# A nanobody against a pectinesterase inhibitor domain

The target, from an Asteraceae pectinesterase inhibitor domain-containing protein: MLCSFLFLSIHAQTTLIHGTCEICSQQDPLVNYQFCITSLQDASGSRHADIRGLGKISIKLTQKNLTDTRSYIKNLLKNNIKKLNSYVKMRLEDCLELYSDSIADIKRAMDNYKSKHYHEANIQLSSVMEAATTCENGFKEKHKAVTLLTKRNNATFELSVIGLSIMRILQNDAN

The starting nanobody: QVQLQESGGGLVQAGGSLRLSCAASGNTFSIFIMGWYRQAPGKEREFVAAILRSGSTKYADSVKGRFTISRDNAKNTVYLQMNSLKPEDTAVYYCASMHLFYWGQGTQVTVSS

Predicted structure:
């Protein structure tokens, strides 16, 4: 039998993440409900977060995905330089720049989020979201689709949208 | 501040077409996602379509294949081309900035059988 306080704490946290993801996916068609659940539940510190804490976690997860993806692109360019055709190489270099700029943006977004400057944080996180779609679309300008970064770009997009949707909840509560 | 103004609504026969426009003004460089919502009498406002500044799109299942969202970034204008219209598409259509939640005033679309 679980301790009453531990059971209530675990149940309350699970309910909050599910409730938050439910609200986000209902109000924002770009939010993937199951991805929201999985991403937030697996995150460090999510068990004790309130809704504002979950928004902070989503920005942290976005930052981690940005840095991991930038490193992945660098490794692709370093380790495969002779095997990549020039089009794919150029698109990877474009994505490297987009992800590098996004790392600066996400850091500013976190600072603004912590200060409750949600309008500025929204703009910066929206720019990160757009960089992911721009990177992915660059590979689609030819007939043959290239999917080297598709999963990583999708993760950047979906994580950033969770943060944007949570900020909407916070701004509505402030009213 | 951002102001959104819809136009292009009206009365059309079932199977017909309409094109809605939404002009954005004000601080438009902060708008990354534009969308269309609709609200029929006695129903909740529902999502129709969205377009990112990059051109990526999303549609509600009920309108896929019939509606096309597009945007002209130079004009800060978003369009909704509505083809094969059905009486069930009758609603007030609202333009929105999705994550900043600026709303237009709405434009009536009526599809007669």

Numbering is sequential along each chain, without an antibody scheme. The site combines a target loop, Asp28 to Leu30, with helical stretches around Asn122 to Asn137 and Phe157 to Arg168. The nanobody's CDR1 and CDR2 lie along the first stretch, while CDR3 reaches both stretches and the loop.

All structures here are modelled, and every outcome is a computer's estimate of binding from the modelled interface. Each step swaps nanobody residues in the parent sequence, the best design so far.

## CDR2 and CDR3

Step 1, Ser54→Asp in CDR2, leaves predicted affinity about level, and the parent stays. Serine hydrogen-bonds to target Thr133. Aspartate bonds to target Asn137 instead, while nanobody Ser56 loses its bond to that residue, so the polar contacts seem merely rearranged.

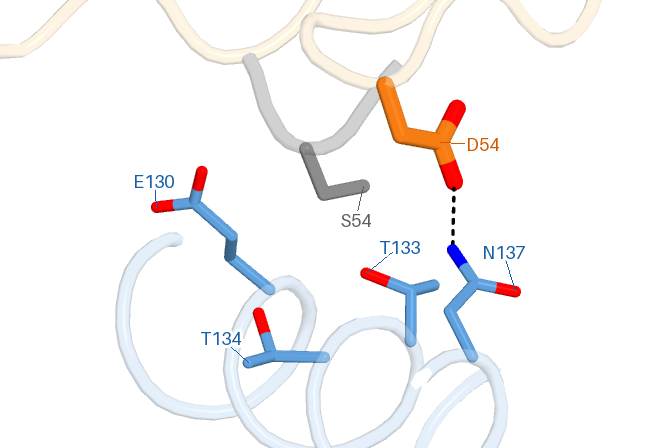
Ser54→Asp near target Thr133 and Asn137, with the old side chain gray, the new one orange and target residues blue. Each close-up shows one of several predicted models, with close polar atoms joined by dashes; the text counts only contacts that most of the models share.

With His99→Tyr in CDR3, step 2, computed binding goes up, giving a new parent. Tyrosine keeps histidine's hydrogen bonds to target Asp28 and Asn122, the latter through its backbone, and still rests against Leu164. It also reaches target Leu30. This added hydrophobic contact may outweigh the hydrogen bonds lost at nanobody Ser56 and Lys58.

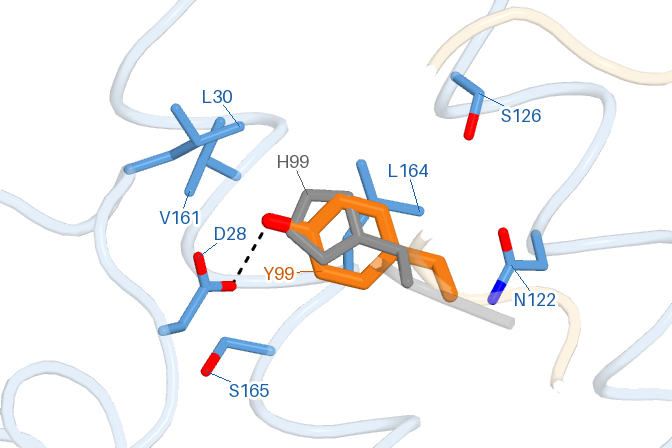
His99→Tyr among target Asp28, Leu30, Asn122 and Leu164.

Step 3 is Leu100→Phe, also in CDR3. Predicted affinity falls, and leucine stays. Either side chain lies against target Asn122 and Ile123, so the contacts leave the decline unexplained.

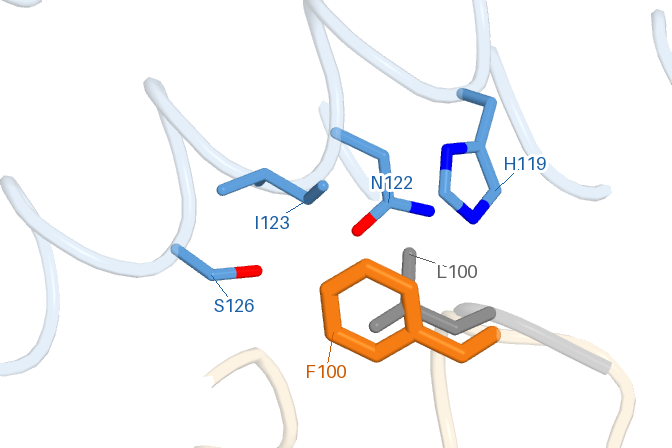
Leu100→Phe beside target Asn122 and Ile123.

## The helical face and the neighbouring loop

Ile33→His in CDR1, step 4, is far inferior by the score and is dropped. Isoleucine touches target Met129. With histidine the model finds no reliable placement for the nanobody, so its contacts cannot be interpreted. A polar ring may be a poor partner for methionine's greasy side chain.

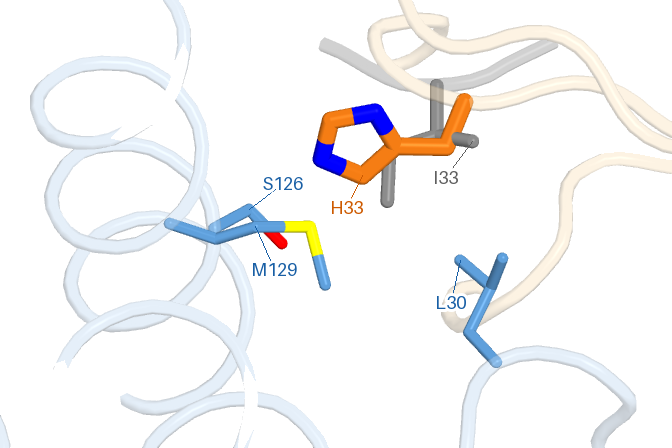
Ile33→His near target Leu30 and Met129.

In step 5, Ser56→Asn in CDR2 raises computed binding and joins the parent sequence. Serine only grazes target Thr133 and Asn137. The longer asparagine settles against Thr133 and hydrogen-bonds to Asn137, its amide apparently supplying the reach that serine lacks.

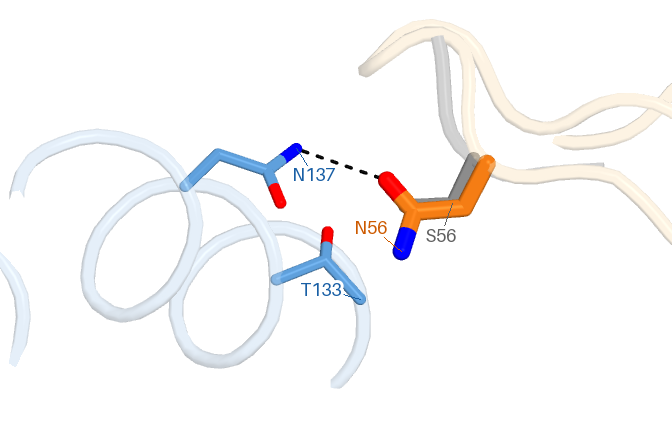
Ser56→Asn facing target Thr133 and Asn137.

Step 6 combines Phe32→Tyr in CDR1 with Tyr99→His. Predicted affinity falls steeply, and neither is kept. Tyr32 covers target Ser126, Ser127 and Glu130 just as phenylalanine does. His99 still bonds to target Asp28 but loses Leu30 and the backbone bond to Asn122. That agrees with step 2, although the paired swaps leave Tyr32's share unknown.

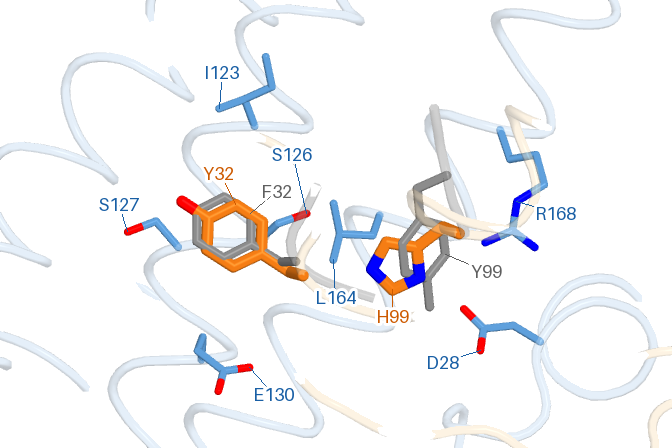
Tyr99→His and Phe32→Tyr with target Asp28, Ser126, Ser127, Glu130 and Leu164.

Step 7, Leu52→Glu in CDR2, is expected to give a weaker binder and is set aside. Leucine spans target Met129, Thr133 and Phe157. Glutamate hydrogen-bonds to Thr133 and still touches Phe157 but leaves Met129. Nanobody Arg53 gains a salt bridge to target Glu130, yet this probably cannot repay placing a charge on a largely nonpolar patch.

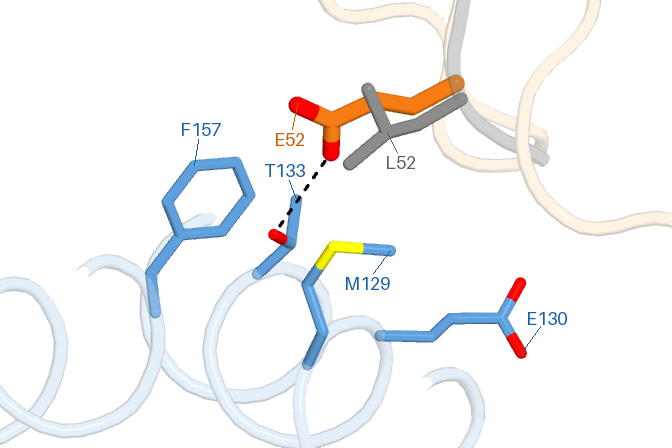
Leu52→Glu among target Met129, Thr133 and Phe157.

## Around target Glu130 and Thr133

Step 8 pairs Ser30→Ile in CDR1 with Ser54→Ala. Predicted affinity rises, and both enter the parent. Position 30 still meets target Ile123, now with a hydrophobic side chain. Position 54 trades hydrogen bonds to target Glu130 and Thr133 for simple packing against Thr133, and nanobody Ile33 gains target Leu30. Better nonpolar fit is plausible, but neither swap can be credited alone.

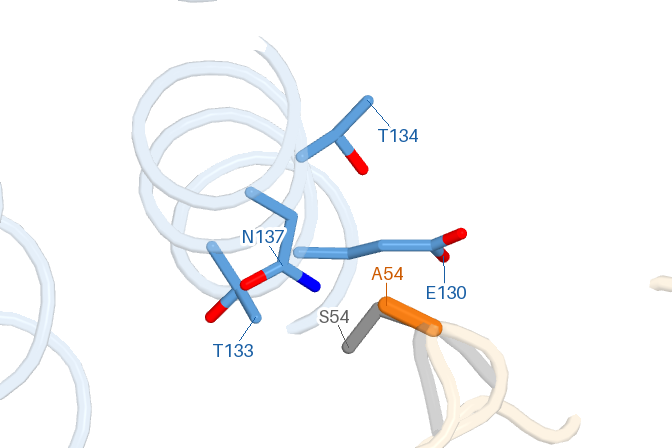
Ser54→Ala near target Glu130 and Thr133.

Leu52→Phe and Ala54→Leu together, step 9, send computed binding sharply down and are discarded. Both larger side chains lose target Thr133 and meet Glu130 instead, though Phe52 retains Met129 and Phe157. The extra bulk may shift CDR2, with either swap or both responsible.

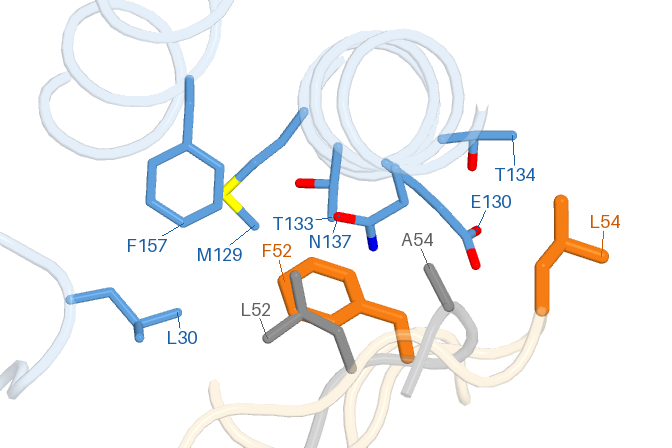
Leu52→Phe and Ala54→Leu with target Met129, Glu130, Thr133 and Phe157.

Step 10, Ala54→Lys, is expected to make a much weaker binder, so alanine stays. Lysine lies against target Glu130 and bonds to it through the backbone, but forms no salt bridge despite the opposite charges. Both it and nanobody Leu52 lose target Thr133, suggesting that a long side chain disturbs the close fit.

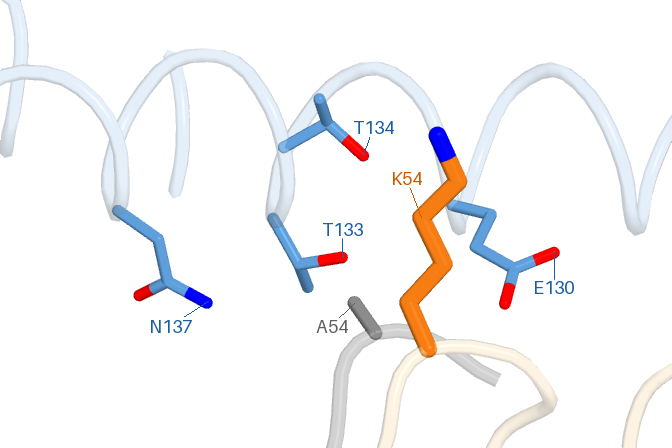
Ala54→Lys beside target Glu130 and Thr133.

Step 11 applies Asn56→Ser and Tyr99→His. The pair is far inferior by the score, and the parent stands. Ser56 leaves target Thr133 and merely brushes Asn137, while His99 gives up target Leu30, though it gains a backbone bond to Asn122. These losses mirror the separate gains of steps 2 and 5.

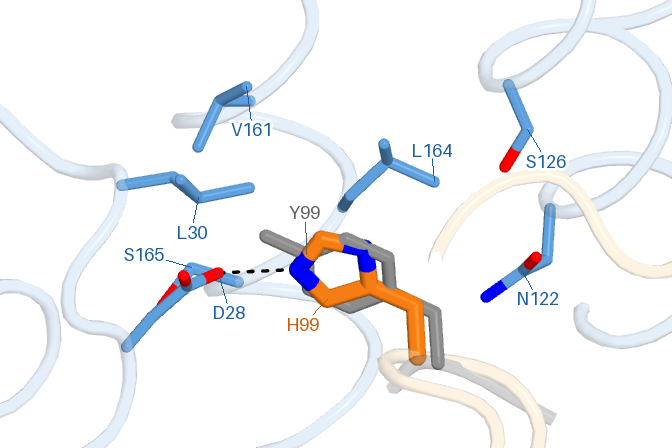
Tyr99→His with target Asp28, Leu30, Asn122 and Leu164.

Under Ala54→His, step 12, predicted affinity falls, and the swap is dropped. Histidine hydrogen-bonds to target Glu130 and Thr134, but neither it nor nanobody Asn56 now rests on target Thr133. The new bonds apparently do not make up for that lost packing.

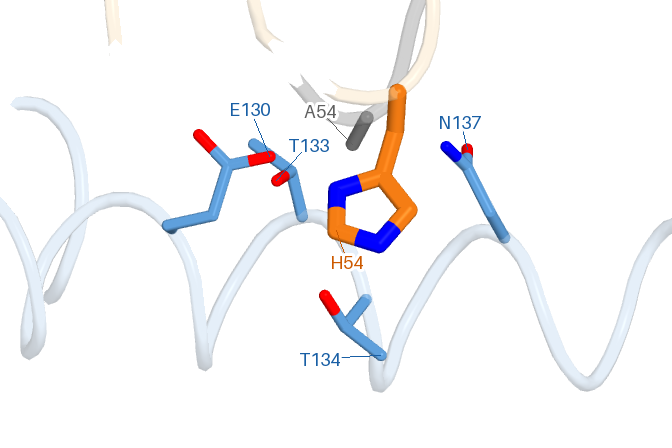
Ala54→His near target Glu130, Thr133 and Thr134.

Step 13, Ala54→Tyr, lowers computed binding greatly and is not retained. The ring gives up alanine's contact with target Thr133 and only skims Glu130, Thr134 and Asn137. Nanobody Ile30 also parts from target Ile123. Since serine and aspartate perform alike here in step 1, size looks more limiting than polarity.

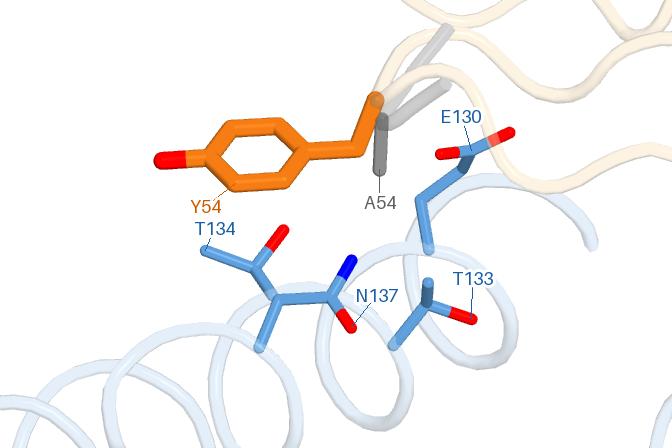
Ala54→Tyr with target Glu130, Thr133, Thr134 and Asn137.

## Across the three binding loops

Step 14, Phe101→Gly in CDR3, leaves computed binding essentially unchanged, and the parent keeps phenylalanine. The ring lies against target Arg168 and Gln171, whereas glycine makes no lasting contact. Packing on these flexible polar side chains seems to contribute little.

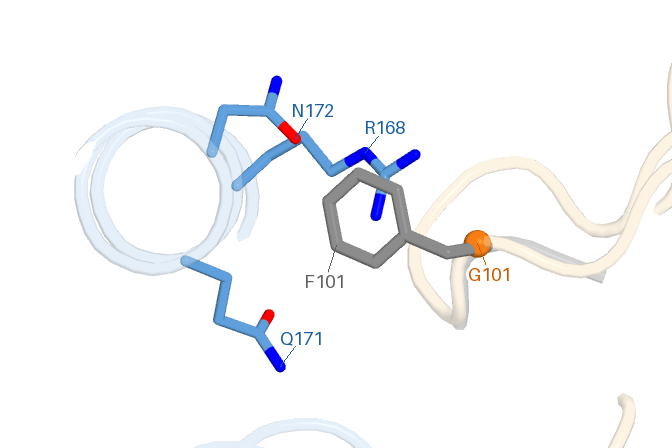
Phe101→Gly beside target Arg168 and Gln171.

Phe32→Leu, step 15, is about equal by the score and does not replace the parent. Leucine keeps target Ser126 and Ser127 but loses Glu130, which nanobody Leu52 and Arg53 now engage in new ways. An aromatic ring appears dispensable here.

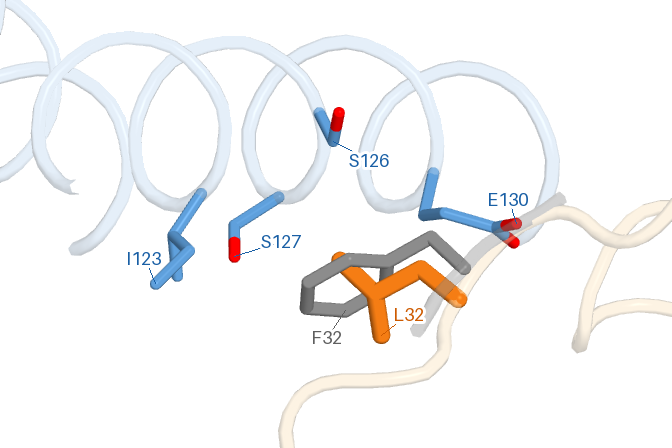
Phe32→Leu over target Ser126, Ser127 and Glu130.

With Ile33→Tyr, step 16, predicted affinity plunges, and isoleucine remains. Isoleucine touches both target Leu30 and Met129, but tyrosine keeps only Leu30. Nanobody Tyr99 picks up Met129, while Leu52 loses target Thr133. Taken with step 4, this suggests a space suited to a compact aliphatic group rather than a polar ring.

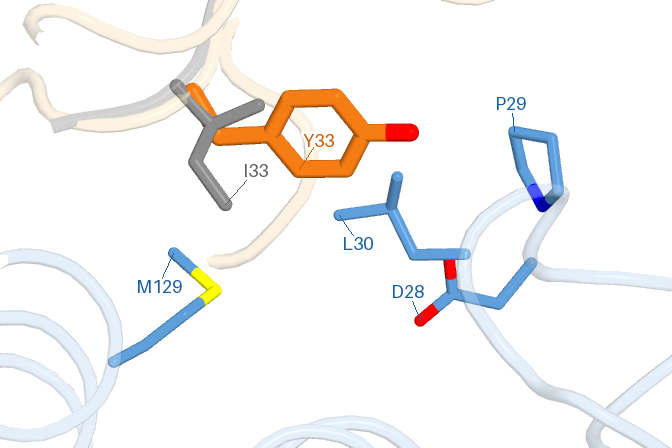
Ile33→Tyr with target Leu30 and Met129.

Step 17, Asn56→Ile, yields a much weaker predicted binder and is discarded. Isoleucine still touches target Thr133 but cannot hydrogen-bond to Asn137. As with serine, the result suggests that this position needs both reach and a polar tip.

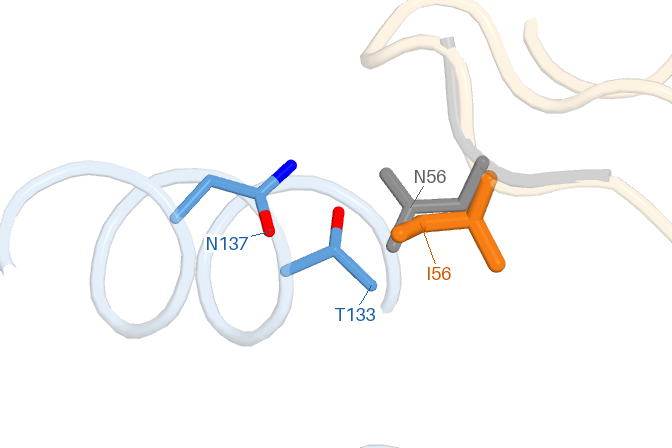
Asn56→Ile facing target Thr133 and Asn137.

In step 18, Tyr99→Asp, computed binding goes far down, and the swap is left out. Aspartate loses tyrosine's hydrogen bond to target Asp28 and its packing on Leu30 and Leu164, making only glancing contact with Asn122, Ser126 and Arg168. It is probably too short to fill the space, and its charge may be unwelcome near Asp28.

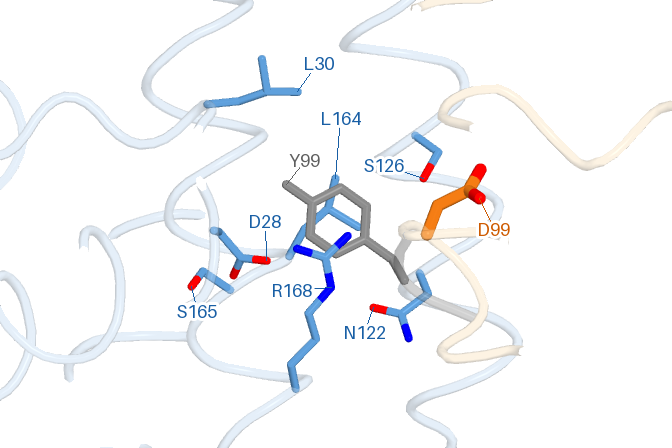
Tyr99→Asp among target Asp28, Leu30, Leu164 and Arg168.

## The assembled interface

The best design is the parent from step 8, carrying Ser30→Ile, Ser54→Ala, Ser56→Asn and His99→Tyr. Its predicted affinity is far above that of the starting nanobody, and its interface is modelled with confidence.

Its sequence: QVQLQESGGGLVQAGGSLRLSCAASGNTFIIFIMGWYRQAPGKEREFVAAILRAGNTKYADSVKGRFTISRDNAKNTVYLQMNSLKPEDTAVYYCASMYLFYWGQGTQVTVSS

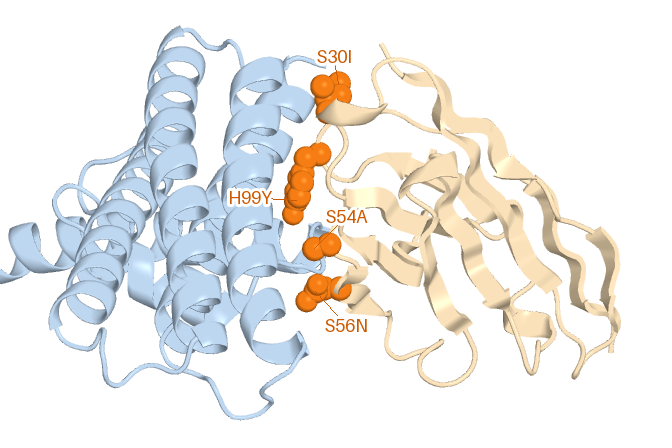
The whole final complex, with the target pale blue, the nanobody pale orange and side chains that differ from the start as orange spheres.

## What the target asks of a binder

The predictions favor tyrosine at nanobody position 99, bonding to target Asp28 while covering Leu30 and Leu164, and asparagine at 56, reaching target Thr133 and Asn137. They favor aliphatic side chains on the target's nonpolar patch: Ile33 against Leu30 and Met129, and Leu52 against Met129, Thr133 and Phe157. Position 54 does best when small, and alanine there with isoleucine at 30 is supported as a pair. Position 32 tolerates leucine, and 101 can lose its side chain with little predicted effect.

The predictions advise against polar rings at nanobody position 33, glutamate at 52, bulk at 54, serine or isoleucine at 56, histidine or aspartate at 99, and phenylalanine in place of Leu100. On this surface, a new hydrogen bond or salt bridge is not expected to help when it costs close packing around target Met129 and Thr133.